# Substitutions in an antibody Fv against serine O-acetyltransferase

Target, serine O-acetyltransferase from Brevibacillus: MLNLLTVIRNNFTIAPQIVNAKKVIELLEYDLNMTPEELALHIYIIQRKIIDCFGESNSKELLQVLSYIQRMYTQVEIYYSAEIGNNLRLIHGLGTVIGARVEIRDNVTIYQNVTLGDKGDGSRRRPRIEDNVTIFAGSKVLGGITIGANSIIGANSVVLDSFPENSIIAGSPARLISTTRK

Starting Fv, with each chain numbered sequentially: VH: EVQLVESGGALVQPGRSLRLSCAASGFTFGDYTMHWVRQAPGKGLEWVSGINDDGDTLGYADSVKGRFTISRDNAKNSLYLQVNSLRAEDTALYYCVKAFLIFFSSGSSVNLFHYWGQGTLVTVSS VL: DIVMTQFPLSLPVTPGEPASISCRSSQSLLVSNGKSVLDWYLQKPGQSPQLLIYLAKNRYSGVPDRFSGSGSGTDFTLKISRVEAEDVGVYYCMQSLEPPTFGQGTRLEIK

This is the structural model for those sequences.
Amino acid sequence: MLNLLTVIRNNFTIAPQIVNAKKVIELLEYDLNMTPEELALHIYIIQRKIIDCFGESNSKELLQVLSYIQRMYTQVEIYYSAEIGNNLRLIHGLGTVIGARVEIRDNVTIYQNVTLGDKGDGSRRRPRIEDNVTIFAGSKVLGGITIGANSIIGANSVVLDSFPENSIIAGSPARLISTTRK
Amino acid sequence: EVQLVESGGALVQPGRSLRLSCAASGFTFGDYTMHWVRQAPGKGLEWVSGINDDGDTLGYADSVKGRFTISRDNAKNSLYLQVNSLRAEDTALYYCVKAFLIFFSSGSSVNLFHYWGQGTLVTVSS
Amino acid sequence: DIVMTQFPLSLPVTPGEPASISCRSSQSLLVSNGKSVLDWYLQKPGQSPQLLIYLAKNRYSGVPDRFSGSGSGTDFTLKISRVEAEDVGVYYCMQSLEPPTFGQGTRLEIK
């Protein structure tokens, strides 16, 4: 097992504004018993706390090192600028990317190999995922769109349009297949 | 449960003003575009005004431009319509409407009027 | 403004029979992705309008599958395969390009 403390020491100079390196190490060592997807989310939470306490501009190097550790150890990327609500469930997690400024509400479930991000068209707009949405493996949700509450995105879908609540969505490009309510 | 409850409708004389309110609950109000739609007694539906989620983009029907002002207070989960210089033809049931925005790749968006309140009645008579 | 014209304006039907309501726009409602921005609403007696169909052909959540929408560009149709007593009310088409405008309404009644 690779010691995360050694990785931090080799790749990062601890900023004086952080309580001390021991506190950061203590949090990471405690969390090494987590699954990879749990660790990925926990690193995101630590990054948000660092921003809250010290500001993003003052914490750039530490935030970048933590992002590198997250990618290398978990194979999950969660950009610290994403806005994530309560009870996010990452199932398997491998290859999932939650991009910068993506908005995720409460009780969302995301499977492996999912991408939430921009369309690569130069737009800075990002997806918003509302409450209780489930995104199955391999799906790409791209652009400044909203996926309404309680919706389900079927596996390997390419979602480029918004869909209202209670939508069952699938395909490449994705379309409405049915609804979750009668 | 999404609820939209309108208030402020009354019987008033021409030329007077009213402030219509809509109290929203059951959803994150500040995330959604909101609208007013009216229906004169025995008549069809007419869109009146719309306001985007943060309140910086407003729209008005030509029949109410310059007389009506839409606003919102996201901290209070409330939508407002200030209706000034009222005329007999403004007599209608005024609905508060929650929209879901559908974005297209062209950059345009459209409103899906998926939740409506019960309406508040404005009657303008001399 | 885009004018929406519905016909018929009054539609008496026998329960169990099909019904068809037409809506025509004064301008094309096609957007660049090939979709038509045309929605259908039902206002039952004494109730607020409720969404039935969006983007010409998609059923909204909770809408029975006896309702279907079709058409593109300027000509649109709402069909009810078998009318039930609960389907009574006024049906409106609406375009939501700016500014939103409604058709005049089609009153569906039981004979």
């Amino acid at each position: 097992m690779l010691n995360l403390l050694t990785v931090i020491r080799n790749n990062f100079t601890i900023a004086p504004q952080i309580v001390n390196a021991k506190k950061v190490i203590e949090l990471l060592e405690y969390d090494l018993n987590m699954t990879p997807e749990e660790l990925a989310l926990h690193i995101y939470i630590i990054q948000r706390k660092i921003i809250d306490c010290f500001g993003e501009s003052n914490s750039k190097e530490l935030l970048q090192v933590l992002s590198y550790i997250q990618r290398m150890y978990t194979q999950v990327e969660i950009y610290y600028s994403a806005e994530i609500g309560n009870n996010l469930r990452l199932i398997h997690g491998l290859g999932t990317v939650i991009g910068a400024r993506v908005e995720i509400r409460d009780n969302v479930t995301i499977y492996q190999n999912v991408t939430l991000g921009d369309k690569g068209d130069g737009s800075r707009r990002r997806p918003r995922i509302e409450d209780n949405v489930t995104i199955f493996a391999g799906s790409k949700v791209l652009g400044g769109i909203t996926i309404g509450a309680n919706s389900i995105i079927g596996a390997n879908s390419v979602v480029l349009d918004s869909f209202p609540e209670n939508s069952i969505i699938a395909g490449s490009p994705a379309r409405l297949i049915s609804t979750t309510r009668k | 449960e999404v609820q939209l409850v309108e208030s402020g409708g009354a019987l008033v004389q021409p030329g007077r003003s009213l402030r219509l309110s809509c109290a929203a609950s059951g959803f994150t109000f500040g995330d959604y575009t909101m609208h007013w739609v009216r229906q004169a007694p025995g008549k069809g539906l007419e869109w009146v005004s719309g306001i985007n989620d943060d309140g910086d983009t407003l729209g008005y029907a030509d029949s109410v431009k310059g007389r009506f002002t839409i606003s919102r207070d996201n901290a209070k989960n409330s939508l407002y319509l200030q209706v000034n210089s009222l005329r007999a033809e403004d007599t209608a049931l005024y609905y508060c409407v929650k929209a879901f925005l559908i974005f297209f790749s062209s950059g345009s968006s459209v409103n899906l009027f998926h939740y409506w309140g019960q309406g508040t009645l404005v009657t303008v008579s001399s | 403004d885009i004018v929406m014209t519905q016909f018929p304006l009054s539609l008496p039907v026998t329960p169990g029979e099909p019904a068809s309501i037409s809506c025509r726009s004064s301008q094309s409602l096609l957007v660049s992705n090939g979709k038509s921005v045309l929605d259908w609403y039902l206002q039952k007696p004494g109730q607020s309008p409720q969404l039935l169909i969006y983007l010409a052909k998609n059923r909204y959540s909770g809408v029975p599958d006896r309702f279907s929408g079709s058409g593109s560009g300027t000509d649109f149709t709402l069909k009810i395969s078998r009318v039930e007593a609960e389907d009574v009310g006024v049906y409106y088409c609406m375009q939501s390009l700016e500014p939103p405008t409604f058709g005049q309404g089609t009153r569906l009644e039981i004979k």

All structures and binding effects described here are computed, and none has been measured.

## Heavy-chain F100->Y and L112->I, light-chain Y54->N and Y60->L

This mutant is a far poorer predicted binder than the starting design. Originally, heavy-chain F100 in CDR-H3 rests against target T146, G148, S162, F163 and P164. Heavy-chain L112 and light-chain Y54 also cover P164, while light-chain Y60 hydrogen-bonds to target E165. With all four replaced, no reliable complex emerges, and no single substitution can be blamed.

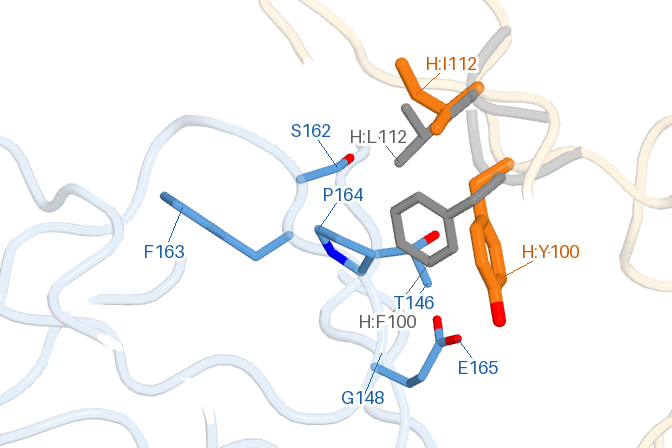
Heavy-chain F100->Y and L112->I are overlaid on the earlier pose near target T146 and S162 to E165, with old side chains gray, new ones orange and target residues blue. Dashes in these pictures mark polar contacts in a single prediction; a bond that most other predictions lack is treated as absent in the text.

## Heavy-chain T28->Y and G30->K

These CDR-H1 substitutions are expected to help, and the mutant becomes the incumbent. Neither original residue holds a lasting contact. Y28 now lies against target R105 and hydrogen-bonds to D106, while heavy-chain Y32 gains packing against target E130. K30 brings a positive charge near R105, normally a liability, so the tyrosine is the likelier contributor, although the pair changes together.

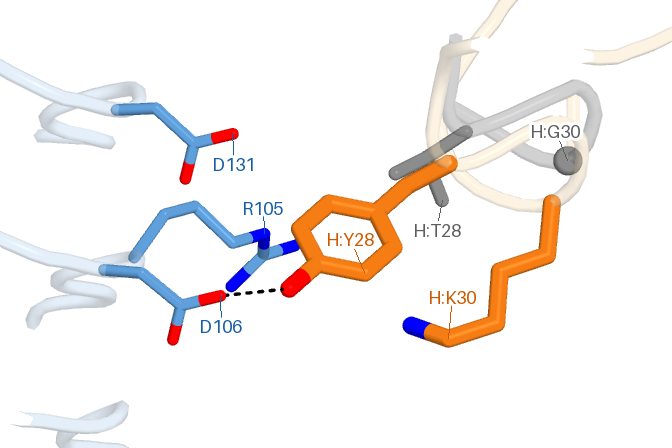
Heavy-chain T28->Y and G30->K are shown with target R105, D106 and D131.

## Heavy-chain D31->T

The calculation disfavors D31->T, so aspartate stays. D31 in CDR-H1 forms salt bridges with target R105 and R128, plus a backbone hydrogen bond with R128. Threonine retains only the packing against R128. A neutral side chain cannot balance two arginines, which probably explains the loss.

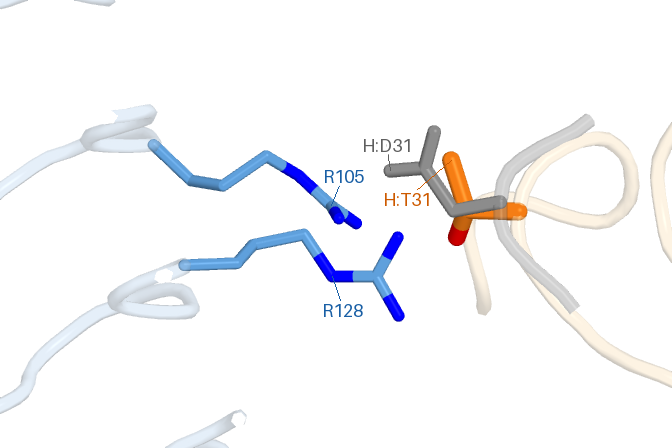
Heavy-chain D31->T is shown with target R105 and R128.

## Heavy-chain Y28->M

Y28->M is expected to hurt and is dropped. Methionine only grazes target R105 and loses the hydrogen bond to D106. Hydrophobic bulk alone seems insufficient here: tyrosine offers both a flat face for the arginine and a hydroxyl for the aspartate.

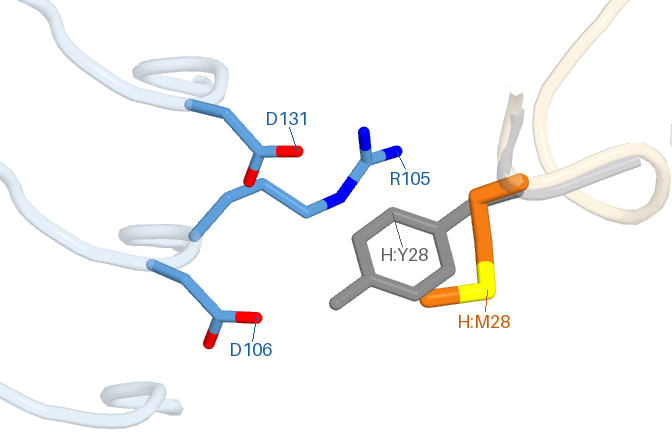
Heavy-chain Y28->M is shown with target R105, D106 and D131.

## Heavy-chain Y28->E, D31->E, Y32->D and Y115->R

This combination is strongly disfavored by the calculation, which finds no dependable binding arrangement. In the incumbent, Y28 and Y32 hydrogen-bond to target D106 and E130, D31 pairs with the arginines, and Y115 in CDR-H3 hydrogen-bonds to target E165. Acids at 28 and 32 could repel their former partners, but the individual effects are unresolved.

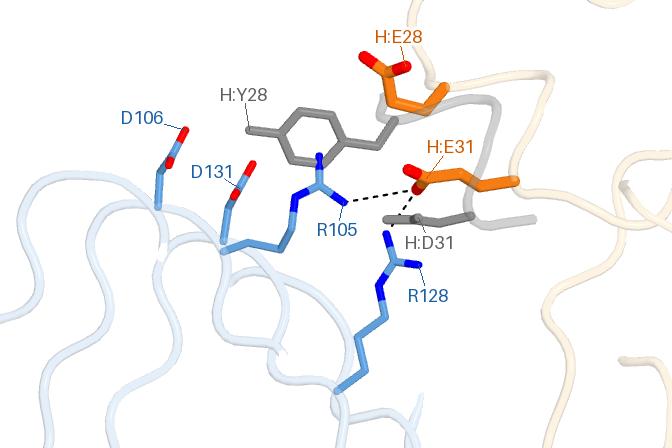
Heavy-chain D31->E and Y28->E are shown with target R105, D106, R128 and D131.

## Heavy-chain Y32->R, F100->W, F103->Y and F104->H

Together these give a much poorer predicted binder, and the incumbent stands. They alter the partner of target E130 and three CDR-H3 phenylalanines. Of these, F100 and F103 pack extensively, whereas F104 merely brushes target L160 and D161. Larger or more polar rings may fit badly, but the mutant's placement is too uncertain to tell.

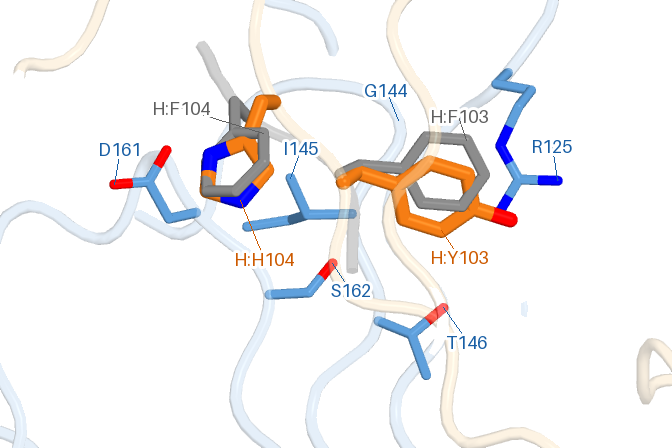
Heavy-chain F103->Y and F104->H are overlaid on the earlier pose near target R125, G144 to T146, D161 and S162.

## Heavy-chain S105->N

The calculation disfavors S105->N, and serine is retained. This CDR-H3 serine makes backbone hydrogen bonds with target K119 and D161. Asparagine loses both, leaving only glancing contacts. Its larger side chain may keep the loop from approaching closely enough.

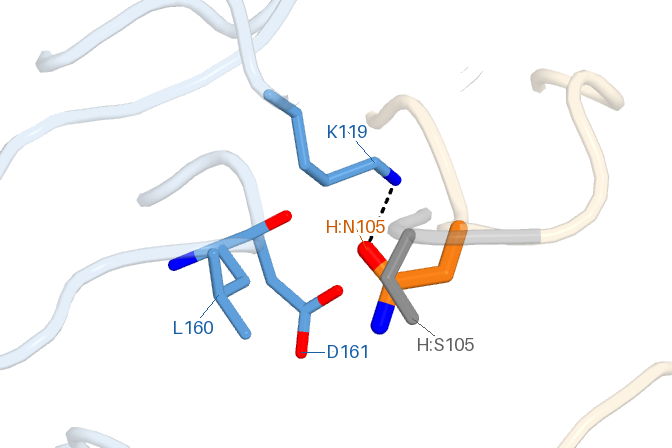
Heavy-chain S105->N is shown with target K119, L160 and D161.

## Heavy-chain F103->V

F103->V makes a far better predicted binder, which becomes the incumbent. Phenylalanine lies against target R125, G144 and I145. Valine touches only I145 of these but preserves the backbone hydrogen bonds with S162. Elsewhere, heavy-chain S105 gains packing against target L160, while heavy-chain Y32 loses its packing against target E130.

Fewer contacts at a position need not make a worse design. Valine is compact and favors an extended backbone, so it may let the loop settle more comfortably alongside S162.

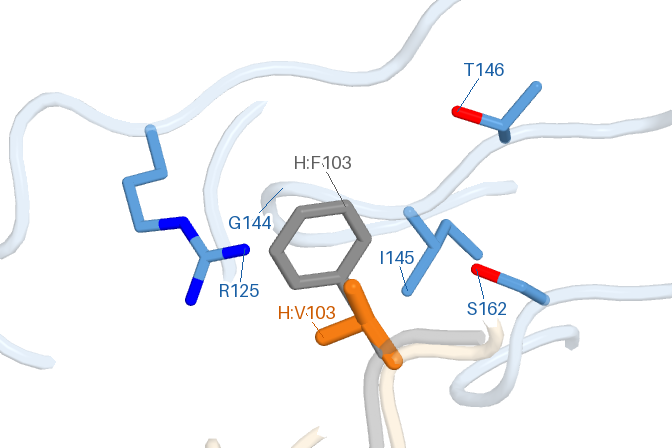
Heavy-chain F103->V is shown with target R125, G144 to T146 and S162.

## Heavy-chain G107->V and H114->Y

This CDR-H3 pair is expected to hurt badly and is discarded. In the incumbent, G107 skims target R125 and H114 hydrogen-bonds to E165. The mutant docks differently: V107 has no stable partner, and Y114 hydrogen-bonds to target D52 and rests against C53. These new contacts appear to be a poor exchange for the original arrangement.

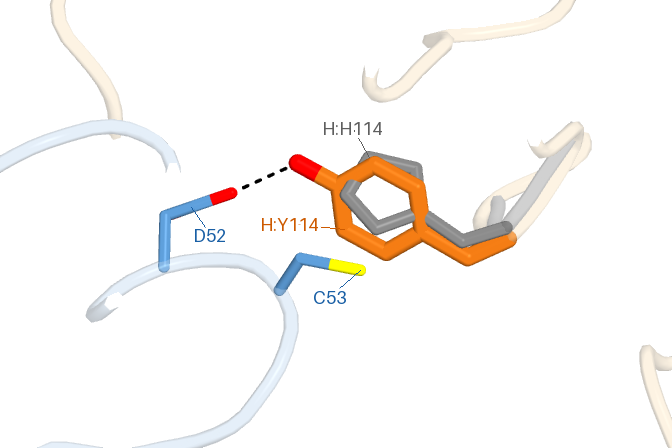
Heavy-chain H114->Y is shown near target D52 and C53, with the old binder overlaid on the new pose.

## Heavy-chain Y32->H and H114->E, light-chain Y60->W and S96->T

The calculation favors this mutant, and all four substitutions enter the incumbent. Heavy-chain H32 preserves the hydrogen bond to target E130. Light-chain W60 in CDR-L2 gives up a hydrogen bond to target E165 but spreads across both P164 and E165, and proline is a good partner for a broad aromatic ring. Heavy-chain Y28 gains packing against target D106, and heavy-chain D53 gains a salt bridge with target R128.

However, heavy-chain E114 trades a hydrogen bond to E165 for a likely repulsion, and light-chain 96 has no persistent contact before or after. The gain can be credited only to the set.

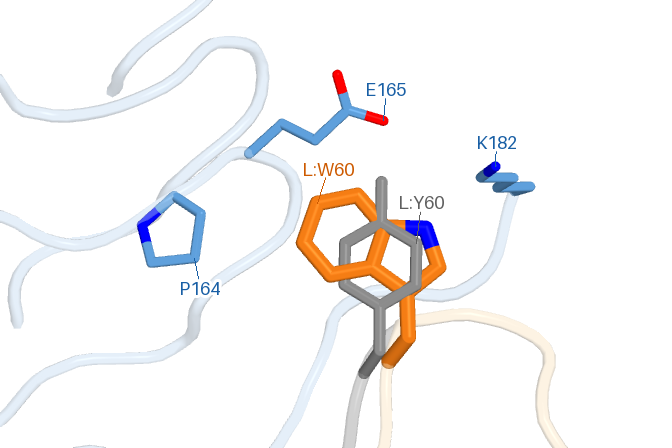
Light-chain Y60->W is shown with target P164, E165 and K182.

## Heavy-chain Y28->K, D53->E, F100->V and V103->Q

These substitutions yield a far poorer predicted binder with no well-defined placement, so none is kept. They remove the rings at 28 and 100, lengthen the CDR-H2 acid paired with target R128, and put a polar side chain where valine meets target I145. Any of these could contribute.

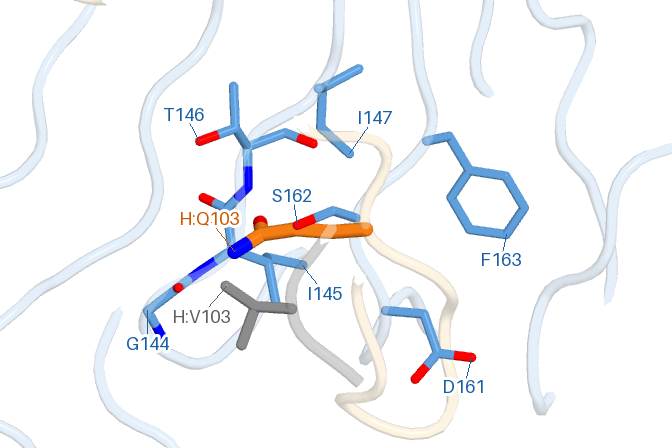
Heavy-chain V103->Q is overlaid on the earlier pose near target G144 to I147 and D161 to F163.

## Heavy-chain K30->G and V103->F

Restoring these starting residues is strongly disfavored by the calculation, and the incumbent remains. No reliable complex forms, even though glycine removes a positive charge near target R105. The result agrees with the earlier preference for valine against target I145. Still, the starting design docks with both G30 and F103, so the contacts do not explain a loss this large.

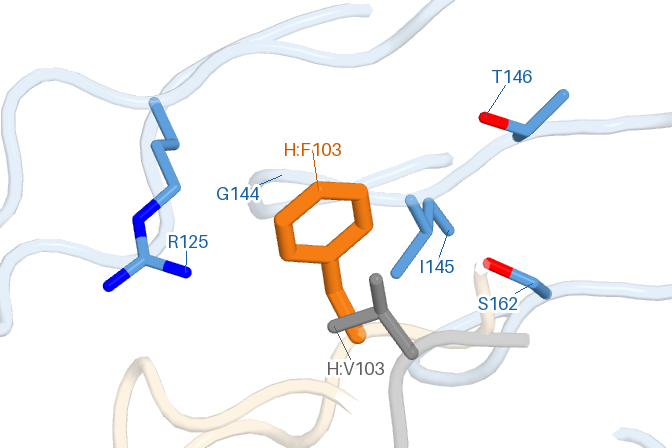
Heavy-chain V103->F is shown with target R125, G144 to T146 and S162.

## Heavy-chain F100->I

F100->I alone is expected to hurt severely and is rejected. The phenylalanine spans target T146, G148 and S162 to P164, and with isoleucine the Fv cannot be placed dependably. Both residues are hydrophobic, suggesting that the ring's reach and flat shape matter.

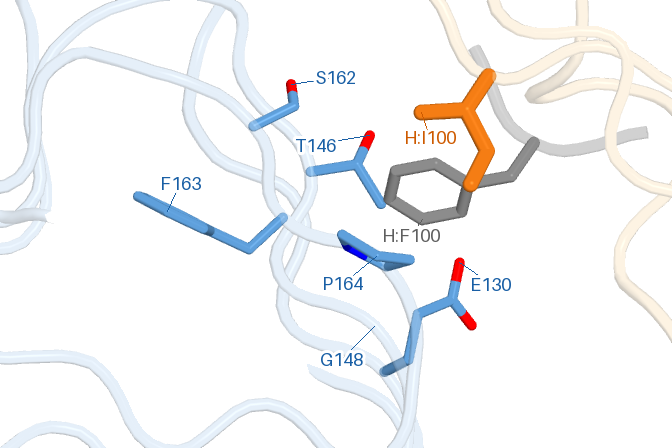
Heavy-chain F100->I is shown with target E130, T146, G148 and S162 to P164.

## Light-chain Y54->K

With Y54->K, the Fv is a much poorer predicted binder, so tyrosine stays. Although it belongs to the framework, Y54 sits against target P164. Lysine leaves the docking uncertain, plausibly because a flexible, charged side chain cannot replace a ring against proline.

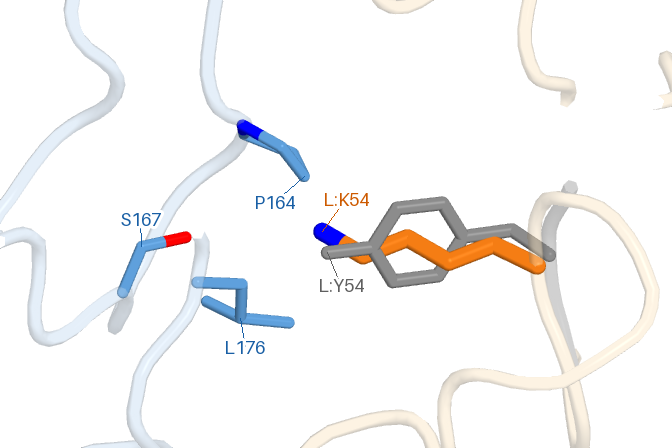
Light-chain Y54->K is overlaid on the earlier pose near target P164, S167 and L176.

## Heavy-chain S105->T

The calculation strongly disfavors S105->T, leaving the incumbent unchanged. Threonine keeps the packing against target L160 and the backbone hydrogen bond with D161, but loses the bond with K119. As with asparagine, extra bulk may disturb the loop, though one lost bond hardly accounts for so large an effect.

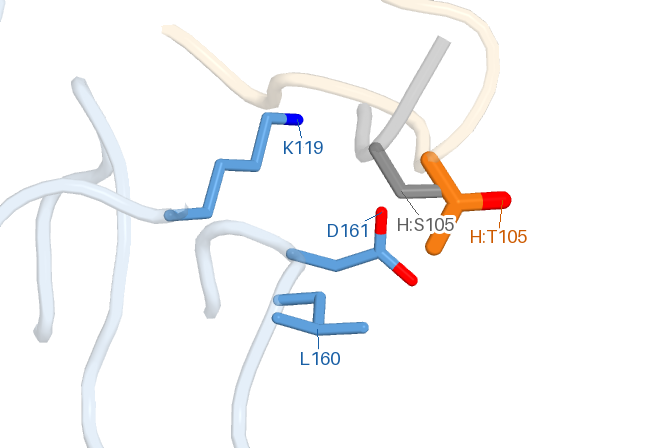
Heavy-chain S105->T is shown with target K119, L160 and D161.

## The resulting design

The best design carries heavy-chain T28->Y, G30->K, Y32->H, F103->V and H114->E, with light-chain Y60->W and S96->T. It is a far better predicted binder than the start, and its interface is modelled with confidence.

Final Fv: VH: EVQLVESGGALVQPGRSLRLSCAASGFYFKDHTMHWVRQAPGKGLEWVSGINDDGDTLGYADSVKGRFTISRDNAKNSLYLQVNSLRAEDTALYYCVKAFLIVFSSGSSVNLFEYWGQGTLVTVSS VL: DIVMTQFPLSLPVTPGEPASISCRSSQSLLVSNGKSVLDWYLQKPGQSPQLLIYLAKNRWSGVPDRFSGSGSGTDFTLKISRVEAEDVGVYYCMQTLEPPTFGQGTRLEIK

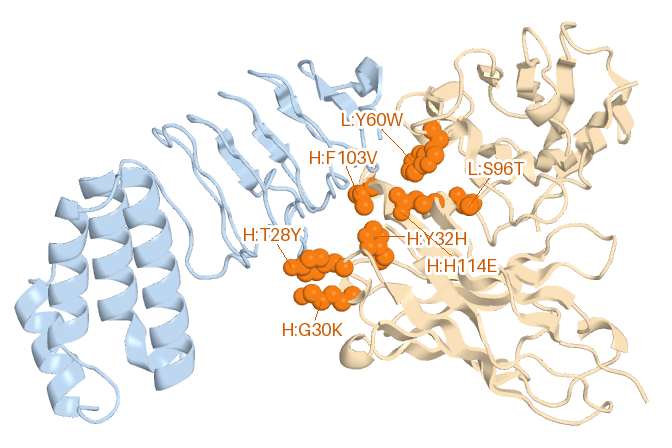
The final complex shows the target in pale blue, the binder in pale orange and side chains that differ from the start as orange spheres.

## What the target asks of a binder

The predictions favor aromatic cover around target P164, chiefly from heavy-chain F100 and light-chain Y54, with light-chain W60 alongside. In CDR-H3, they favor a compact valine at 103 against target I145 and a small serine at 105, preserving backbone hydrogen bonds with target S162, K119 and D161.

At the charged patch, they favor aspartate at heavy-chain 31 for target R105 and R128, and tyrosine at heavy-chain 28 for target R105 and D106. Heavy-chain 32 keeps its hydrogen bond to target E130 as either tyrosine or histidine.

The calculations argue against removing the rings at heavy-chain 28 and 100 or light-chain 54, neutralizing heavy-chain D31, enlarging heavy-chain S105, or restoring phenylalanine at heavy-chain 103. Heavy-chain K30 and E114 sit near like charges and enter only alongside other substitutions, so neither should be read as a preference of this target.